Side-chain changes at a nanobody's interface with a LuxR-type regulator

A glutamine on one of the target's helices met the starting nanobody in two ways, lying against an aromatic ring and hydrogen bonding to the backbone of CDR3. The target was a LuxR C-terminal-related transcriptional regulator from an unclassified Streptomyces, possibly a single domain of it. All structures and judgements of binding here were predicted, and none was measured.

Target sequence: MTEQRCCEFCGAPTRPGPALAEAVANVHKALGEAQDALEAQEQLIQDLRAAAKPPLSEEGLAARAALDLLTARERQILVLISQGNSNRRVAKALGISEKTVKNHLSAVFTKAGVSDRTQAVVLGIRGGIVSLG

Starting nanobody, numbered sequentially along the chain: QVQLQESGGGLVQAGGSLRLSCAASGITISNAALAWYRQTPGKQRERIAIISSLGETDYVDSVKGRFTISRDDAKNTMYLQMNSLIPEDTAVYYCNLLRFRGIRLLNFWGRGTQVTVSS

Folding the sequences together gives this model.
Amino acid sequence: MTEQRCCEFCGAPTRPGPALAEAVANVHKALGEAQDALEAQEQLIQDLRAAAKPPLSEEGLAARAALDLLTARERQILVLISQGNSNRRVAKALGISEKTVKNHLSAVFTKAGVSDRTQAVVLGIRGGIVSLG
Amino acid sequence: QVQLQESGGGLVQAGGSLRLSCAASGITISNAALAWYRQTPGKQRERIAIISSLGETDYVDSVKGRFTISRDDAKNTMYLQMNSLIPEDTAVYYCNLLRFRGIRLLNFWGRGTQVTVSS
Repeated sequence: MTEQRCCEFCGAPTRPGPALAEAVANVHKALGEAQDALEAQEQLIQDLRAAAKPPLSEEGLAARAALDLLTARERQILVLISQGNSNRRVAKALGISEKTVKNHLSAVFTKAGVSDRTQAVVLGIRGGIVSLG
Repeated sequence: QVQLQESGGGLVQAGGSLRLSCAASGITISNAALAWYRQTPGKQRERIAIISSLGETDYVDSVKGRFTISRDDAKNTMYLQMNSLIPEDTAVYYCNLLRFRGIRLLNFWGRGTQVTVSS
């Protein structure tokens, strides 16, 4: 324990005494340990959320199977369409013509057994490739 | 009343073949996607083959080249030809029918048929 130094005029300490310096260090250590504990808890929560993913419903499994008939490009187009993009915006995003987007959508419809854009989006939602907004 | 009935399962030696059938009643399979799934105890059902209303197919890697899905819309029946069977193919096999009516998604499953492949 270091000797405490005082102000020459009033006798009050001019710098933190050894007890105060030790208390400050203990607080810093406790804060560091609390931060480490919070980070560990956050990681555990993230791990538990990843492990607790709900299983697909019977309909969800079947819808996912139908979506497996699509090519990767066709799935890309379905996702973009479900986000509210026009065929023109999809064409720009993918660097292809609007006619090519329409041809891919026609293939999506025939492969997935859907009649229109709305049914395609419903299928994508049920099969878990399109988020509910 | 819609029903899907699987048949053709049973016990078979490794290297052998089986043909599964799924007969639909109460609904036509026209305009439907049809699939075969299999399930072993304690595991989630796995889609192993699917066929669209226009004949497009997809298979999981573990059965490609050995299994063939087909459909006969006139008989309202789909099939799974299983060749070169291995003990890992032992499972309950289910047929599935998926189609739209308007924006409503209709989904039906069969009761399942056991396939057992002995070494």

The site was mostly helical, mixing alanines, valines and leucines with charged residues. The binder's CDR3 reached the glutamine, Gln119, and its neighbours Val122 and Leu123. CDR2 covered target Leu69, Thr110 and Lys111, while framework residues lay along the stretch from target Glu58 to Asp68. Each variant was made from the current lead, initially this starting design.

The change L54Y in CDR2 gave a large predicted loss. Leu54 had rested against target Thr110, whereas the tyrosine variant could not be placed with confidence. The longer, rigid ring may have fitted poorly there.

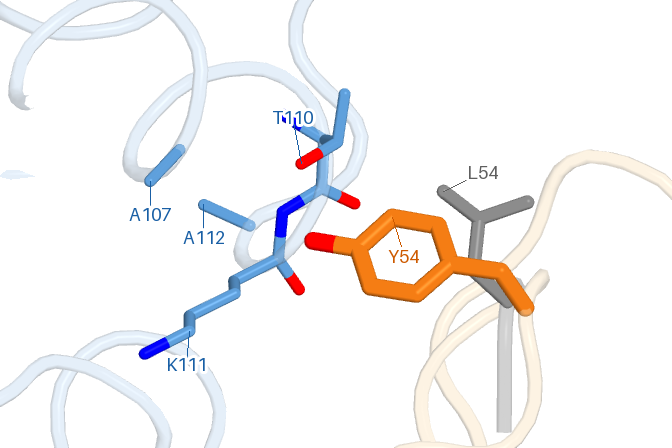
L54Y laid onto the earlier pose near target Thr110 and Lys111, with the old side chain gray, the new one orange and target residues blue. Here and below, any dashes link polar atoms that lie close in one sampled model; some don't hold up in repeat predictions, and the text doesn't count them.

With L105Y in CDR3, the modelled interaction became much weaker. Leu105 had nestled against target Glu59, Leu123 and Arg126, and no reliable pose emerged with tyrosine. The space between those helical residues may have been too narrow for a ring.

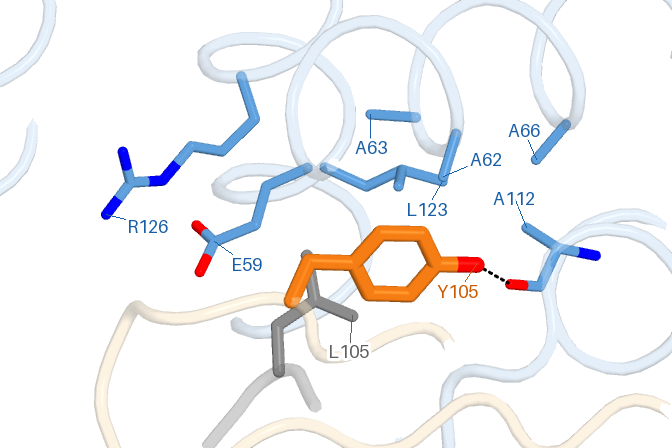
L105Y among target Glu59, Ala62, Leu123 and Arg126.

L105W was also expected to hurt badly. Tryptophan, replacing the same leucine beside target Leu123, left the binding arrangement uncertain, consistent with a limit on bulk at this position.

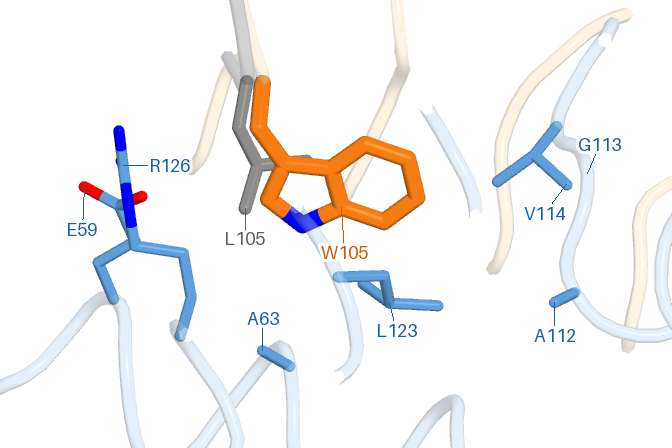
L105W overlaid on the earlier pose, with target Glu59, Leu123 and Arg126.

L105I produced a predicted gain and became the current lead. Isoleucine kept the contacts with target Glu59 and Arg126 but leaned on Val122 in place of Leu123. Because leucine and isoleucine are the same size, the benefit probably came from shape, with branching nearer the backbone suiting a space that neither aromatic residue had.

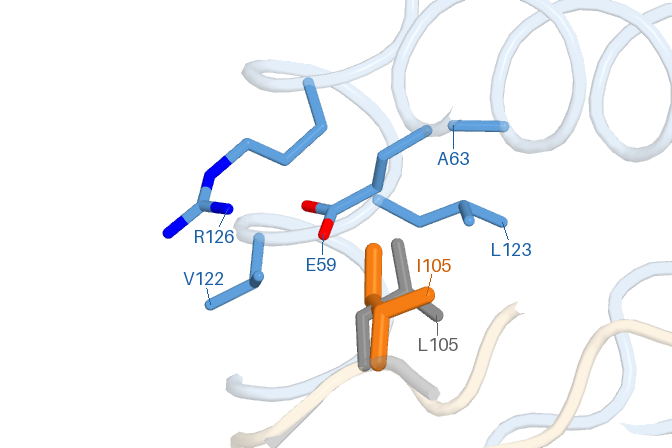
L105I beside target Glu59, Val122, Leu123 and Arg126.

S52T in CDR2 weakened the modelled interaction. Ser52 had touched target Lys111, but threonine met Thr110 and the binder shifted. Binder Arg47 and Asn107 picked up contacts with target Leu69 and Ala62, respectively. However, the framework lost Tyr37's hydrogen bond to the backbone of target Leu61, along with the salt bridges from Arg45 to target Glu58 and from Arg47 to target Asp68. One added methyl group apparently disturbed polar contacts well beyond its own position.

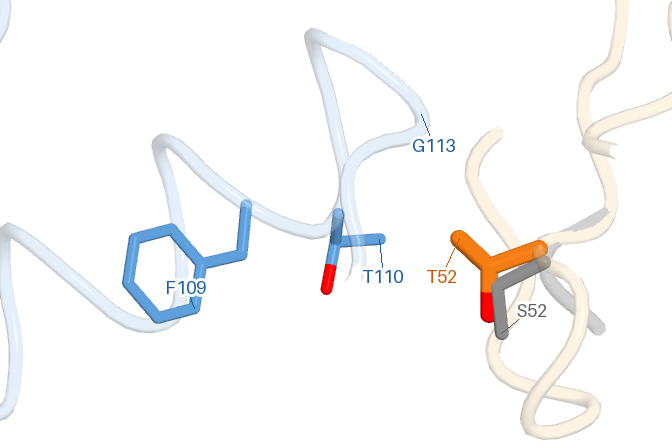
S52T with the old binder laid onto the new pose, near target Phe109, Thr110 and Gly113.

E56W, also in CDR2, brought a large predicted loss. In the current lead, Glu56 lay against target Lys111 and formed a salt bridge with it. Tryptophan could not supply that charge pairing, which may explain why this variant had no dependable pose.

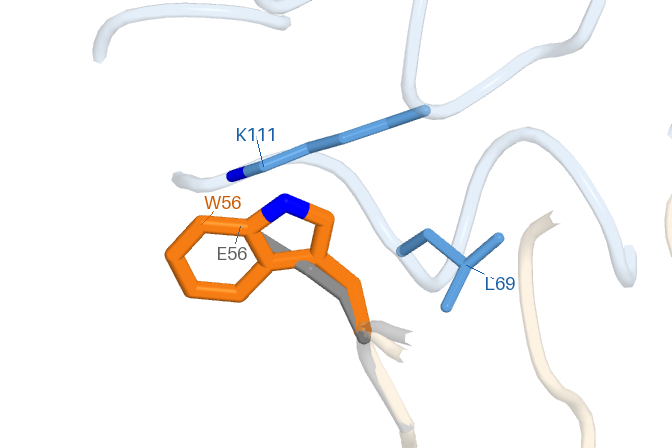
E56W superimposed on the earlier pose, beside target Leu69 and Lys111.

The CDR3 change L98V made the modelled interaction far weaker. Leu98 had covered target Ala62 and Ala63, and the valine variant's position was unresolved. Alanines project very little from a helix, so the shorter valine may have failed to reach them.

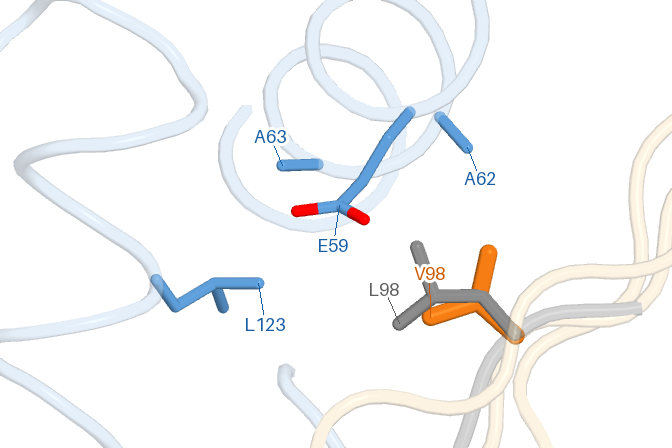
L98V set on the earlier pose, facing target Ala62 and Ala63.

L98I likewise led to a large predicted loss. Isoleucine preserved the volume of the leucine that had met target Ala62 and Ala63, yet gave no trustworthy pose. Size alone therefore seemed an insufficient explanation, and the branching near the backbone shared by valine and isoleucine may have been unsuitable here.

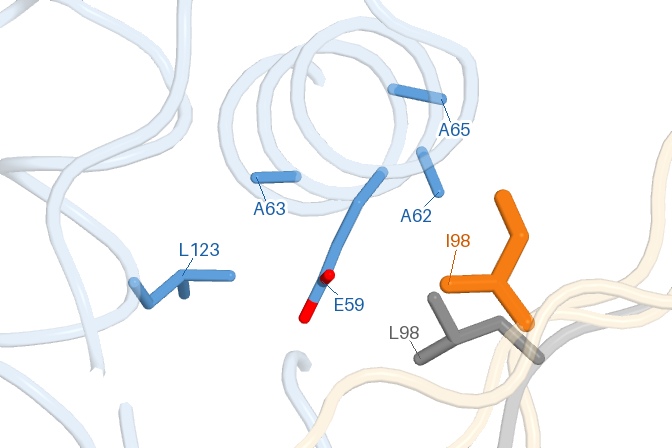
L98I with target Ala62, Ala63, Ala65 and Leu123.

T57E in CDR2 was expected to hurt severely. Thr57 had only grazed target Leu69, and the glutamate variant could not be positioned reliably. A charge beside a leucine may be unfavourable, but so slight a contact did not explain the size of the effect.

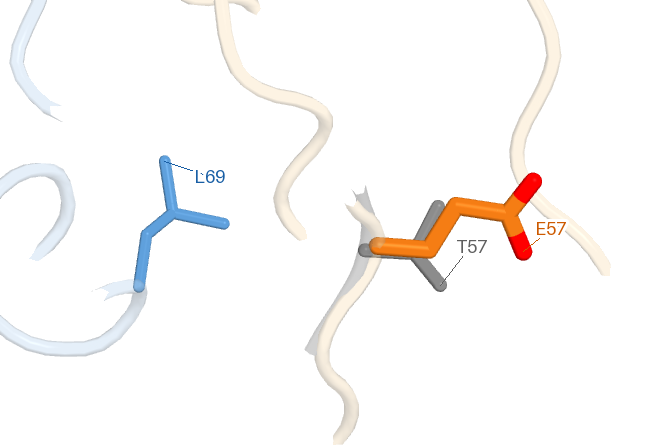
T57E laid onto the earlier pose near target Leu69.

After N31T in CDR1, the modelled interaction was much weaker. Asn31 had made only glancing contact with target Gly113, and the variant settled into no clear pose. The contacts offered no explanation.

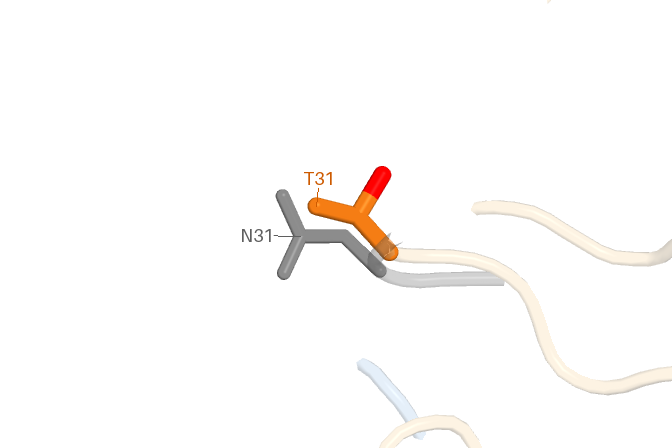
N31T overlaid on the earlier pose, with no target residue close enough to draw.

N107D in CDR3 resulted in a large predicted loss. Asn107 had lain against target Glu59, while the aspartate variant lacked a credible pose. Aspartate has nearly the same shape as asparagine, so repulsion from target Glu58 and Glu59 was a plausible cause.

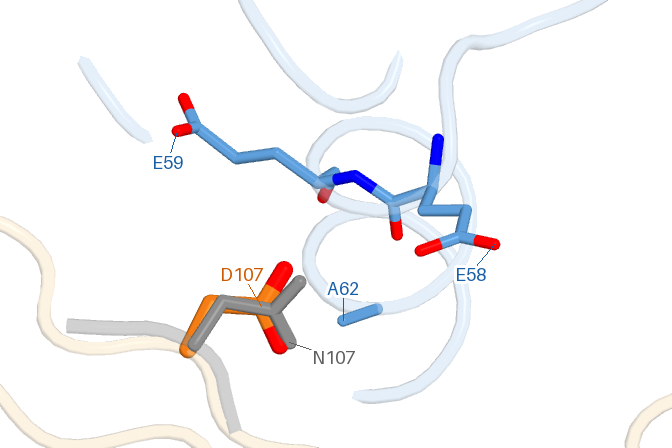
N107D placed on the earlier pose, beside target Glu58, Glu59 and Ala62.

A33V in CDR1 strengthened the modelled interaction and joined L105I in the current lead. Ala33 had made no consistent contact with the target, whereas valine reached target Ala66. Its extra methyl groups probably filled a small gap over this nonpolar patch of helix.

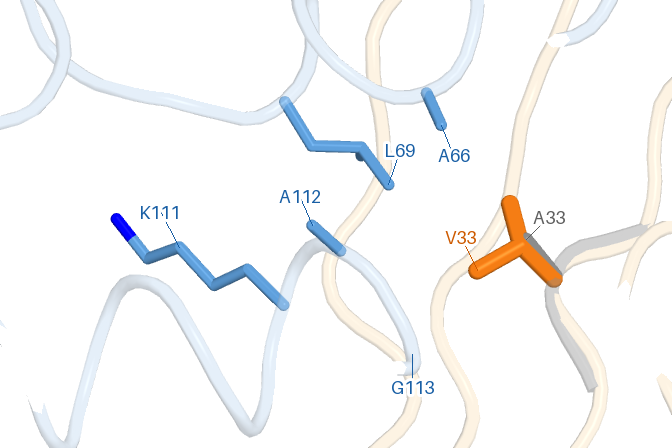
A33V with the old binder laid onto the new pose, near target Ala66, Leu69 and Lys111.

E56W, now made alongside Val33, was expected to help and was carried forward. Both glutamate and tryptophan lay against target Lys111, but in the lead carrying Val33, Glu56 no longer showed its earlier salt bridge. There may thus have been less to lose by removing the charge, and something to gain from a broad ring against the lysine's hydrocarbon chain. The same change had opposite predicted effects in backgrounds differing only at binder position 33.

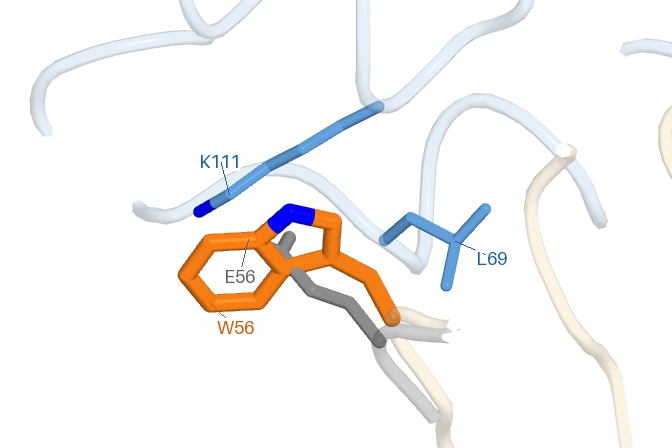
E56W next to target Leu69 and Lys111.

G102V in CDR3 caused a large predicted loss. The backbone hydrogen bond to target Gln119 was present before and after, so the contacts did not account for it. Glycine can adopt backbone angles that strain valine, and the loop may have needed that freedom.

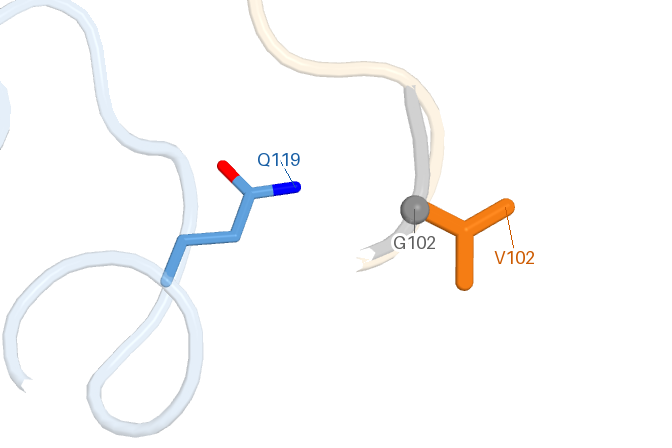
G102V beside target Gln119.

With F100Y in CDR3, the modelled interaction grew far weaker. Phe100 had sat against target Val114, Gln119, Val122 and Leu123. Tyrosine exchanged Val122 for Gly113, while binder Ile105 lost contact with target Glu59 and binder Asn107 gained a hydrogen bond to the backbone of target Glu58. The hydroxyl probably displaced the ring within a largely nonpolar hollow.

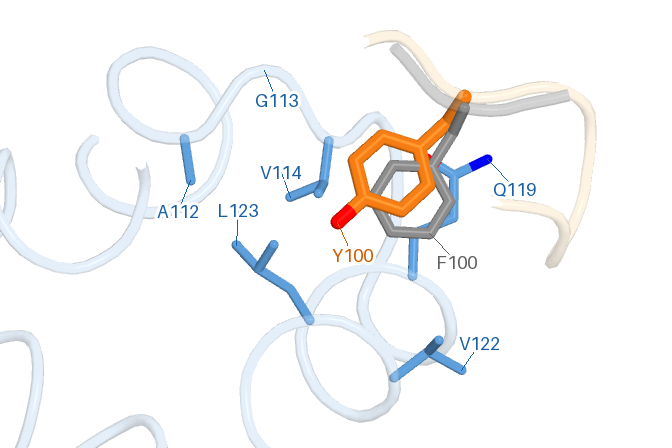
F100Y among target Gly113, Val114, Gln119, Val122 and Leu123.

L98S gave a predicted loss. Leu98 had pressed against target Ala62, which serine scarcely reached. New hydrogen bonds linked the backbone of binder Ile105 to target Glu59 and binder Asn107 to target Glu58. Meanwhile, the framework lost Tyr37's hydrogen bond to target Leu61, Arg45's salt bridge to target Glu58 and Arg47's contact with target Ala65. As with valine and isoleucine, leucine's reach across the helix seemed hard to replace.

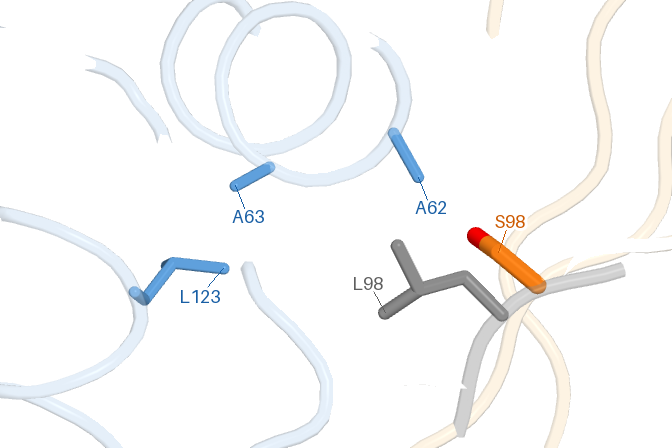
L98S facing target Ala62, Ala63 and Leu123.

The best design overall combined A33V, E56W and L105I. It represented a large predicted gain over the start, with an interface modelled at moderate confidence.

Final sequence: QVQLQESGGGLVQAGGSLRLSCAASGITISNAVLAWYRQTPGKQRERIAIISSLGWTDYVDSVKGRFTISRDDAKNTMYLQMNSLIPEDTAVYYCNLLRFRGIRILNFWGRGTQVTVSS

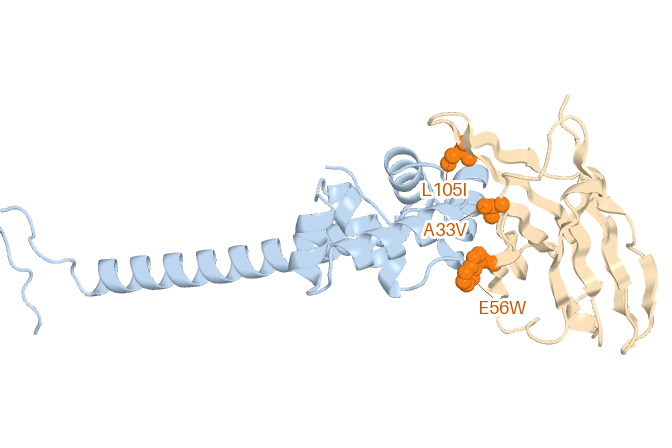
The whole final complex, with the target pale blue, the binder pale orange and the side chains changed by A33V, E56W and L105I as orange spheres.

For this target, the predictions favored closely fitted nonpolar side chains in CDR3: Phe100 against target Val114, Val122 and Leu123, Leu98 over target Ala62, and Ile105 between target Glu59 and Arg126. Glycine was preferred at binder position 102, where the backbone bonded to target Gln119. In the other binder loops, they favored Ser52 and Leu54 beside target Lys111 and Thr110, and valine at position 33, although its contact with target Ala66 was not evident in the final model. Binder Trp56 suited target Lys111 only once Val33 was present. The framework's Tyr37, Arg45 and Arg47 supplied polar contacts that appeared worth preserving, though these residues were never changed directly. On the binder, the predictions argued against aromatic bulk at 54 or 105, a hydroxyl on the ring at 100, branching near the backbone at 31, 52, 98 or 102, a shorter side chain at 98, and negative charge at 57 or 107.